Mutating an antibody Fv against KhpA

The target was the RNA-binding protein KhpA from Borreliella burgdorferi.

Target sequence: MKEYGNEIELIEFIVKSLVDKEDEVKLNVIEGEKSTILELRVSQSDVGKIIGRRGRIARAIRTLLGACAAKTNRRVQLEILD

Starting Fv: VH: QVQLQESGPGLVKPSETLSLTCTVSGFSVSNYALHWVRQAPGKGLEWLGVIYNDEGTDYNTPFTSRLTISVDTSKNQFSLKLSSVTAADTAVYYCARSATDYFGHWGQGTLVTVSS VL: EIVLTQSPDFQSVTPKEKVTITCRASQSVDDNLHWYQQKPDQSPKLLIKHAFILQSGIPSRFSGSGSGTDFTLTINSLEAEDAATYYCQQTESLPYTFGQGTKLEIK

Co-folded model of the target and the binder:
């Protein structure tokens, strides 16, 4: 388990479980005053796996992060880099 | 480099079908969500619909009976068909790409005029 | 559907001044609100994503703030090339919608 940010570890675990090219998953953290942005890069061939049918997987991930933010009183946003 | 480009007839007669194609490069149509947006002359932007990487679609409510968005993966293209057009459908039509929500890449737009 | 109302519709601004454009949503969109710039005869260009995140390649004089229903785009020290129409967009729920636009002109 890496050091901090349970949200970071959660996202990495979920994303790596969904993609074919796990070693191309990159997650970058940008700290803001009121929120944290998790920038996610995946192989282009894996983007669809993160989006899911009608965007359902991406929305589910954002919902889970929202629940984590509410629990810790911390805002975390996922950016899937386009 | 990522590019999207609209093509199709610039003039369509009333009651006929408006048909446009977006040709893309730098990515595969099967990996992203792909959108059509239009802008009537002097007006704002109107989202028409999306085709997802699994070819599912969602259309804006006024267009559900007239709009079809489709993809041709062999040509790396996606298309718009809008049936039963009127002068109100005169607009610049844009194709755009998203991963999940915002539109980071847009085509240049193509003007379609509906006139007798 | 979620209506986005921008203010003002039009503004004439002197270079180097600060410009503020607002977008009000008819219901909460959390931070799923994005800003685009459109110059005459060009396609829209993404400026700000998720309310406050600056898109790569966009000058730092642009910034965004807000959440829920009230959002602001700020141009700190306006440049001549910033003359354009600005649109907010929500992606919280389908159908996606845009604000009516704010046109900025340079005095």
């Amino acid at each position: 388990m890496k050091e901090y940010g349970n949200e970071i570890e959660l996202i990495e675990f979920i994303v790596k479980s969904l993609v074919d090219k796990e070693d191309e998953v990159k997650l970058n953290v940008i700290e803001g005053e009121k929120s944290t942005i998790l920038e996610l890069r995946v192989s282009q061939s894996d983007v669809g796996k993160i989006i899911g049918r009608r965007g359902r997987i991406a929305r589910a991930i954002r919902t889970l992060l929202g629940a984590c933010a509410a629990k810790t009183n911390r805002r975390v946003q996922l950016e899937i880099l386009d | 480099q990522v590019q999207l480009q609209e093509s199709g007839p610039g003039l369509v007669k009333p009651s006929e079908t408006l048909s446009l194609t977006c040709t893309v490069s730098g990515f595969s149509v099967s990996n992203y969500a792909l959108h059509w947006v239009r802008q009537a002359p002097g007006k704002g932007l109107e989202w028409l619909g999306v085709i997802y990487n699994d070819e599912g679609t969602d259309y804006n409510t006024p267009f559900t009976s007239r709009l079809t968005i489709s993809v041709d993966t062999s040509k790396n293209q996606f298309s718009l068909k809008l049936s039963s057009v009127t002068a109100a459908d005169t607009a610049v039509y844009y194709c755009a790409r998203s991963a999940t929500d915002y539109f980071g890449h847009w085509g240049q737009g193509t003007l379609v005029t509906v006139s007798s | 559907e979620i209506v986005l109302t921008q203010s003002p519709d039009f503004q004439s601004v002197t270079p180097k001044e600060k410009v503020t454009i607002t977008c009000r949503a008819s219901q909460s969109v959390d931070d799923n609100l994005h800003w685009y710039q459109q110059k005459p005869d060009q396609s829209p260009k993404l400026l700000i994503k998720h309310a406050f995140i600056l898109q790569s390649g966009i000058p730092s004089r642009f910034s965004g703030s807000g959440s829920g229903t009230d959002f602001t785009l700020t141009i700190n020290s306006l440049e001549a090339e910033d003359a354009a129409t600005y649109y907010c967009q929500q992606t919280e729920s389908l159908p996606y919608t845009f604000g009516q636009g704010t046109k900025l002109e340079i005095k």

All structures and binding effects described here were predicted by computation, and none was measured at the bench.

The first mutant combined H:Y52E, H:R97E and H:G104Y (H: and L: mark the heavy and light chains, each numbered sequentially; target residues have no prefix). H:Tyr52 had rested against Arg54, H:Arg97 had formed a salt bridge with Asp82, and H:Gly104 had made no lasting contact. The set was predicted to be neutral, so the starting design remained the incumbent. H:Glu97 put like charges close together at Asp82, a cost perhaps offset by new hydrogen bonds from H:Tyr32 to Asp82 and from H:Asn53 to the Gly52 and Arg54 backbone.

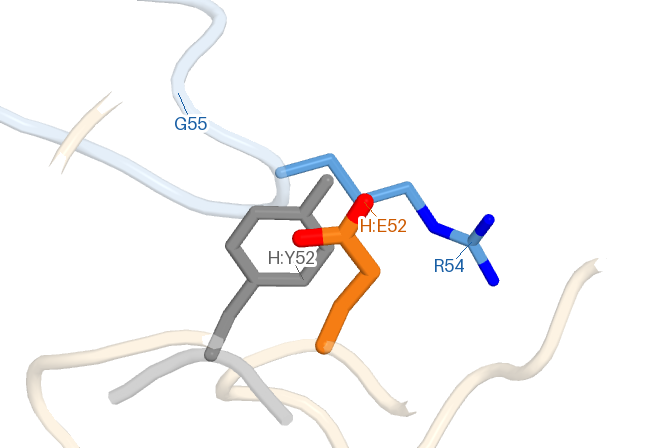
H:Y52E beside Arg54 and Gly55, with the old side chain in gray, the new one in orange and target residues in blue. Each close-up shows one of several predicted models, with close polar atoms joined by dashes; the text counts only contacts that most of the models share.

L:K49Y replaced a framework lysine that lay against Glu79. The mutant ranked worse and was dropped. The tyrosine still touched Glu79, but the positive charge beside that carboxylate was gone, which probably mattered. H:Thr100 also lost its hydrogen bond to Arg62.

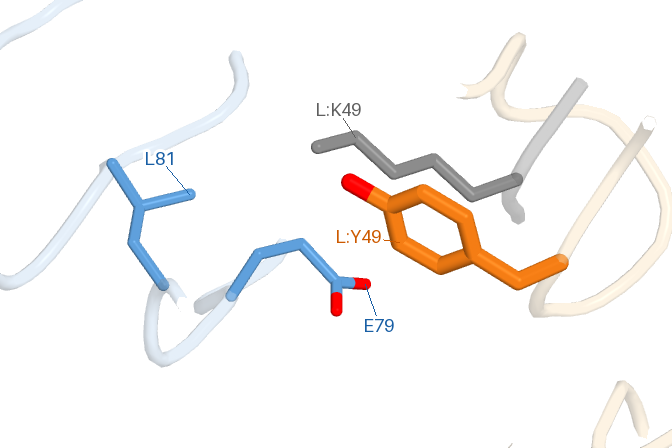
L:K49Y with Glu79 and Leu81.

H:A99H changed a CDR-H3 alanine that only grazed Val47, Ile51 and Asp82. It ranked slightly higher and became the incumbent. The histidine lay along Ile80, Leu81 and Asp82, hydrogen bonding to the backbone of the first two and also to Asp82. It seemed to use space that alanine had left empty.

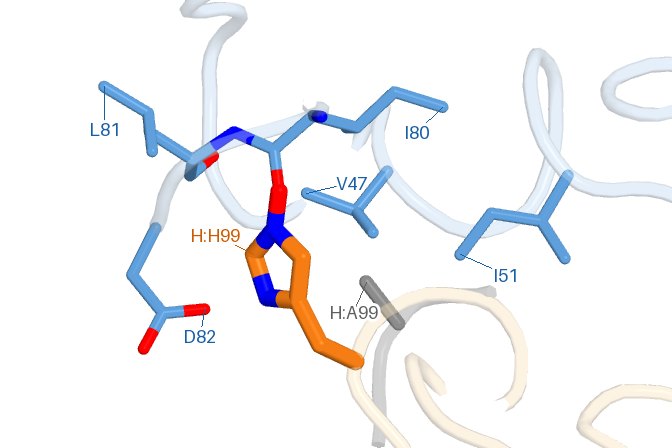
H:A99H among Val47, Ile51, Ile80, Leu81 and Asp82.

L:E92W removed a CDR-L3 glutamate that held Arg59 through a salt bridge and a backbone hydrogen bond. The mutation was predicted to be neutral and was not kept. Tryptophan preserved the backbone bond and leaned against the arginine, so packing apparently made up for the lost ion pair.

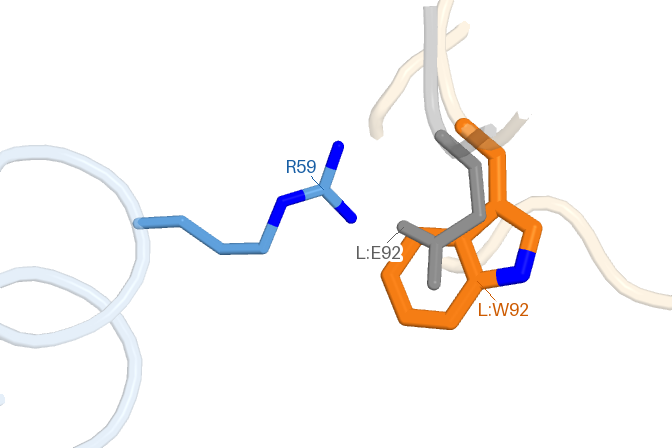
L:E92W next to Arg59.

H:N31T, H:Y52Q and L:F52S came together. H:Asn31 had touched Gln44, H:Tyr52 had met Arg53 and Arg54, and L:Phe52 had covered the strand residues Ser35, Arg75 and Gln77. The mutant ranked level with the incumbent, which stayed. H:Thr31 reached Val47, H:Gln52 kept Arg54, and L:Ser52 only brushed Gln77. The Fv also shifted on the target, making individual effects hard to read.

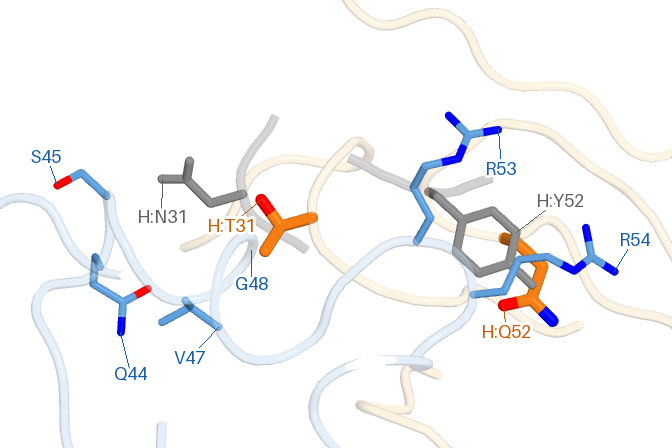
H:N31T and H:Y52Q with Gln44, Val47, Arg53 and Arg54.

H:Y52L then changed only the CDR-H2 tyrosine lying against Arg53 and Arg54. It was predicted to be neutral and was set aside. Leucine touched both arginines, suggesting that this contact needed neither the ring nor its hydroxyl.

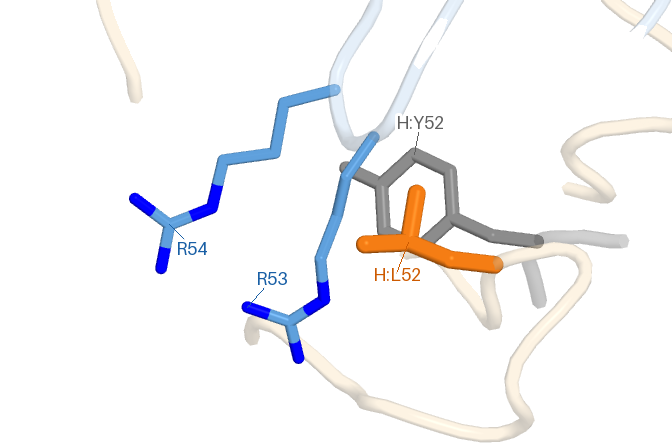
H:Y52L beside Arg53 and Arg54.

The next mutant carried H:Y32M, L:K49R and L:F52Y. H:Tyr32 had sat against Gln44 and Val47, L:Lys49 against Glu79, and L:Phe52 across Ser35, Arg75 and Gln77. The combination was predicted to destabilize the complex and was discarded. H:Met32 moved to Ile51, L:Arg49 paired with Glu79, and L:Tyr52 retained only Arg75. Reduced coverage of the strands may have contributed, as may the lost links from H:His99 to Asp82 and from L:Asp31 to Arg75.

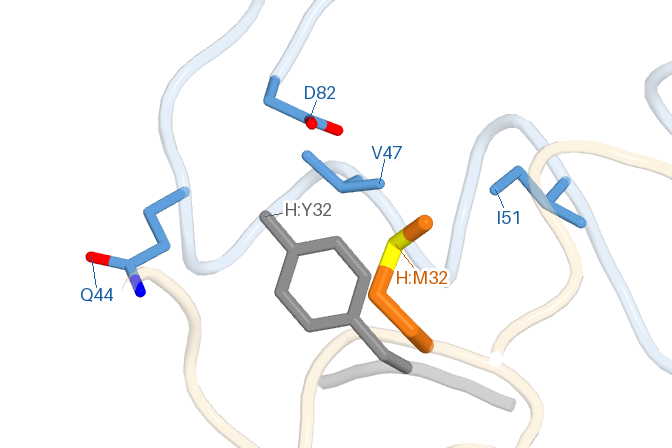
H:Y32M with Gln44, Val47, Ile51 and Asp82.

H:G56Y and L:F52W enlarged a CDR-H2 glycine that scarcely reached Arg53 and the same phenylalanine over the strands. The pair was predicted to be beneficial, giving a new incumbent. H:Tyr56 lay against Arg53 and hydrogen bonded to Arg54, while L:Trp52 added Ile37 to the phenylalanine's contacts. Both extended the interface, and either could have supplied the gain.

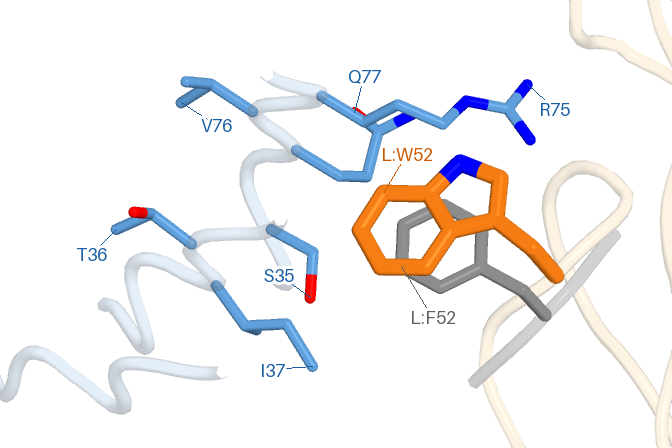
L:F52W with Ser35, Ile37, Arg75 and Gln77.

H:H99A and L:W52F restored two starting residues. The histidine had bonded to the Ile80 backbone and touched Leu81 and Asp82, and the tryptophan had spanned the strands out to Ile37. The mutant ranked lower and was rejected. Alanine again made only glancing contacts and phenylalanine fell short of Ile37. Since H:Tyr56 was still present, at least one of the two larger residues appeared to contribute in its own right.

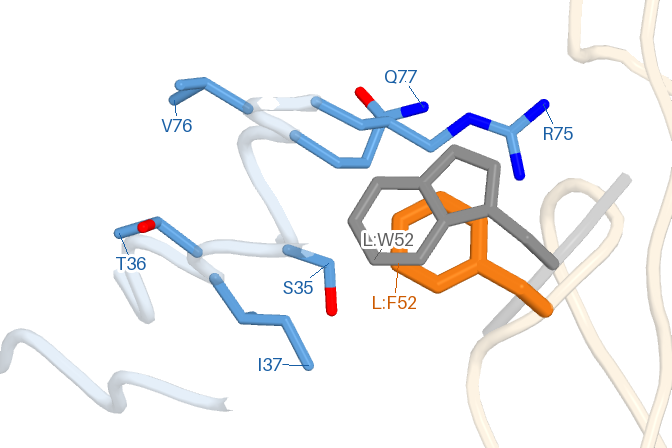
L:W52F with Ser35, Ile37, Arg75 and Gln77.

H:A33F, H:H99L and H:T100V followed. H:Ala33 had no stable partner, H:His99 lay along Ile80 to Asp82, and H:Thr100 touched Ile51, Ala58 and Ile80 while hydrogen bonding to Arg62. The trio was predicted to stabilize the complex and became the incumbent. H:Phe33 settled against Ile51, Arg54 and Gly55, H:Leu99 against Ile51 and Ile80, and H:Val100 against Ala58. Burying this largely nonpolar patch plausibly outweighed the lost hydrogen bonds, although no single mutation could be credited.

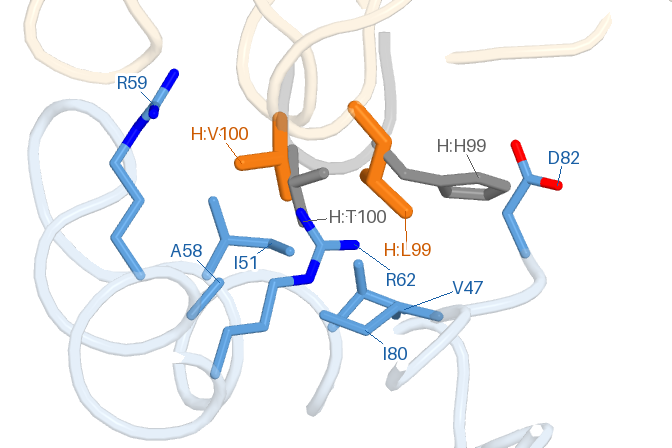
H:T100V and H:H99L with Ile51, Ala58, Arg62, Ile80 and Asp82.

H:Y32N shortened a CDR-H1 tyrosine that now touched Asp82 and hydrogen bonded to it. The mutant ranked about the same and was not adopted. Asparagine made no persistent contact, and H:Leu99 traded Ile51 and Ile80 for Asp82. The tyrosine's bond therefore looked dispensable.

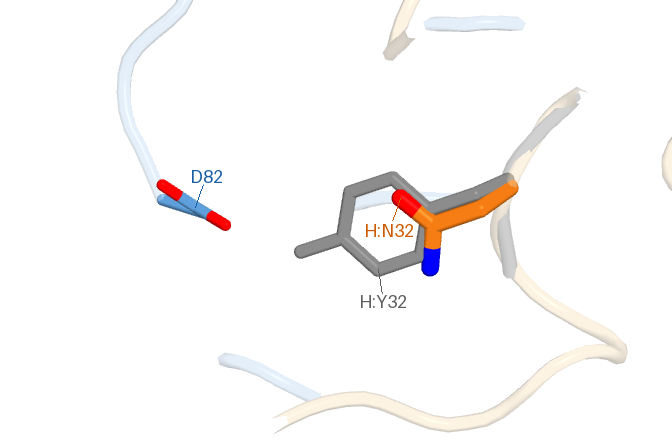
H:Y32N and Asp82.

H:D101Q neutralized the CDR-H3 aspartate that formed a salt bridge with Arg62. It was predicted to be deleterious, so the aspartate stayed. Glutamine hydrogen bonded to Arg62 and touched Arg59, but these contacts apparently could not replace a negative charge beside the basic helix.

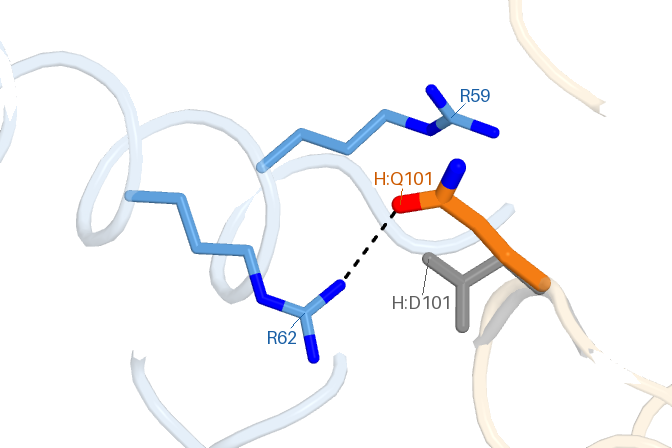
H:D101Q with Arg59 and Arg62.

H:N53Q, H:D54F and L:T91Y were made together. H:Asn53 had bonded to the Gly52 and Arg54 backbone, H:Asp54 had paired with Arg53 and Arg54, and L:Thr91 had skimmed Arg59. The mutant was predicted to be neutral, and the incumbent stood. Both heavy-chain positions largely let go, while L:Tyr91 engaged Arg59 through packing and a backbone hydrogen bond. That contact, with new salt bridges from H:Asp58 to Arg54 and from L:Asp31 to Arg75, may have balanced the losses.

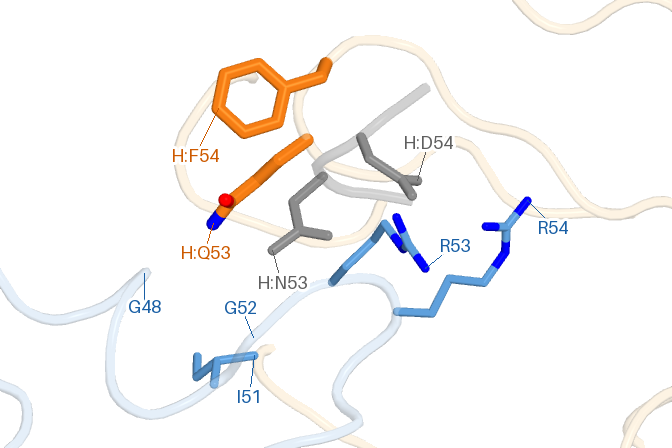
H:N53Q and H:D54F with Gly48, Gly52, Arg53 and Arg54.

H:F33Q, L:W52H and L:I53R made three hydrophobic positions polar. H:Phe33 had covered Ile51, Arg54 and Gly55, L:Trp52 had spanned the strands, and L:Ile53 had touched Ile37, Gln77 and Glu79. The mutant ranked far worse and was discarded. H:Gln33 and L:His52 kept only marginal contacts, whereas L:Arg53 retained Ile37 and Gln77 and formed a salt bridge with Glu79. Lost aromatic packing was the likely cause, perhaps chiefly that of H:Phe33, since an earlier mutant had tolerated L:Ser52.

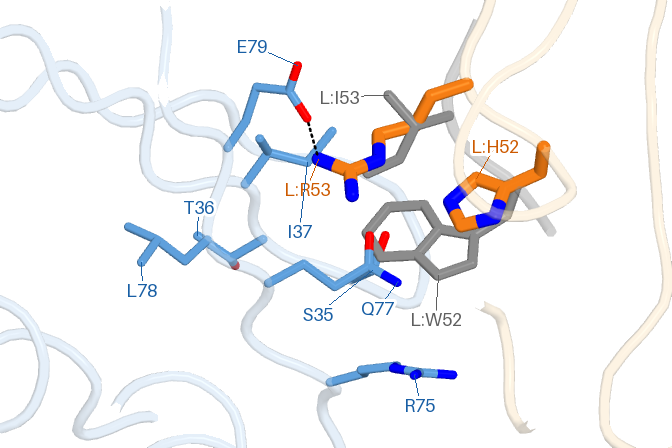
L:W52H and L:I53R with Ser35, Ile37, Arg75, Gln77 and Glu79.

H:N53S, L:D31E and L:W52F altered the asparagine bonded to the Gly52 and Arg54 backbone, a CDR-L1 aspartate bonded to Gln77, and the tryptophan over the strands. This mutant ranked slightly better and took over as incumbent. Serine left the target and phenylalanine gave up Ile37, but L:Glu31 kept the Gln77 bond while adding packing and a salt bridge at Arg75. The longer acid's reach may have just outweighed the losses.

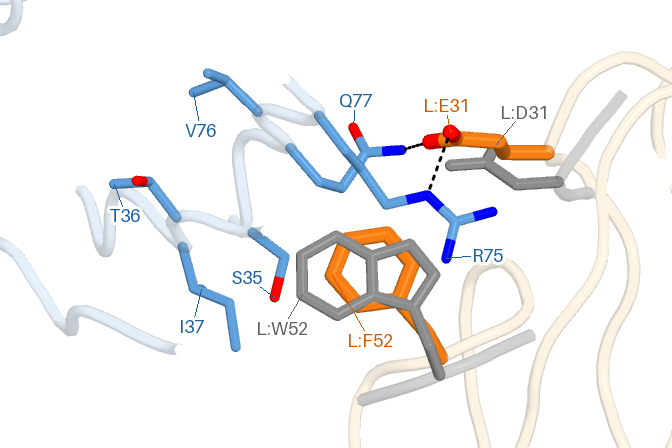
L:W52F and L:D31E with Ser35, Ile37, Arg75 and Gln77.

H:Y52D and H:V100T replaced the tyrosine against Arg54 and the valine against Ile51 and Ala58. The pair ranked lower and was not kept. H:Asp52 hardly reached Arg53 or Arg54, and H:Thr100 touched Ile80 in place of the valine's partners. Aspartate may have been too short or polar to maintain the Arg54 contact that glutamate, glutamine and leucine had kept, or the threonine hydroxyl may have suited the nonpolar patch poorly.

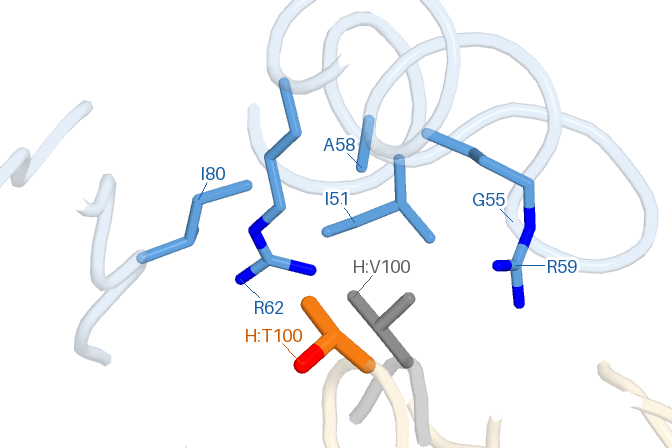
H:V100T with Ile51, Ala58, Arg62 and Ile80.

The best design thus carried H:A33F, H:N53S, H:G56Y, H:A99L, H:T100V and L:D31E. It ranked far higher than the start, and its interface was predicted with confidence.

Final Fv: VH: QVQLQESGPGLVKPSETLSLTCTVSGFSVSNYFLHWVRQAPGKGLEWLGVIYSDEYTDYNTPFTSRLTISVDTSKNQFSLKLSSVTAADTAVYYCARSLVDYFGHWGQGTLVTVSS VL: EIVLTQSPDFQSVTPKEKVTITCRASQSVDENLHWYQQKPDQSPKLLIKHAFILQSGIPSRFSGSGSGTDFTLTINSLEAEDAATYYCQQTESLPYTFGQGTKLEIK

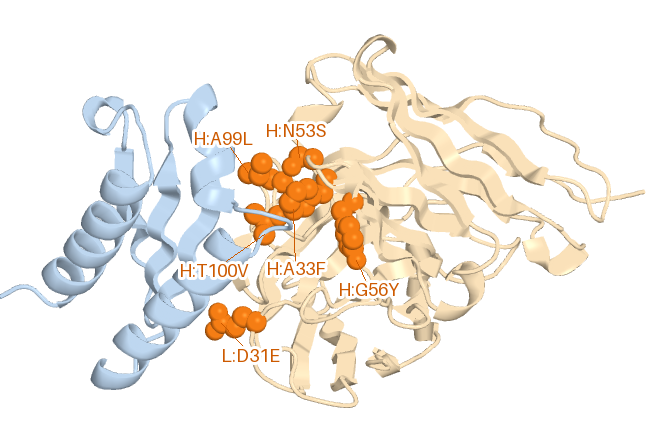
The final complex, with the target in pale blue, the Fv in pale orange and side chains that differ from the start as orange spheres.

Overall, the predictions favored a nonpolar center bordered by complementary charges. H:Phe33, H:Leu99 and H:Val100, introduced as a group, covered Ile51, Gly55, Ala58 and Ile80, with H:Tyr56 alongside on Arg54. Around them, acids met the target's arginines: H:Asp101 at Arg62, L:Glu31 at Arg75, and the more replaceable H:Asp54 at Arg53 and Arg54. On the strands, L:Lys49 paired with Glu79, H:Tyr102 and L:His50 hydrogen bonded to it, and L:Phe52 and L:Ile53 supplied hydrophobic cover.

Single mutations argued most directly against removing the charge of H:Asp101 or putting tyrosine in place of L:Lys49. Combined mutants also cautioned against polar replacements for H:Phe33 and H:Val100, and against aspartate for H:Tyr52. Otherwise, the predictions left room for variation at H:Tyr32, H:Tyr52, H:Ser53 and L:Glu92.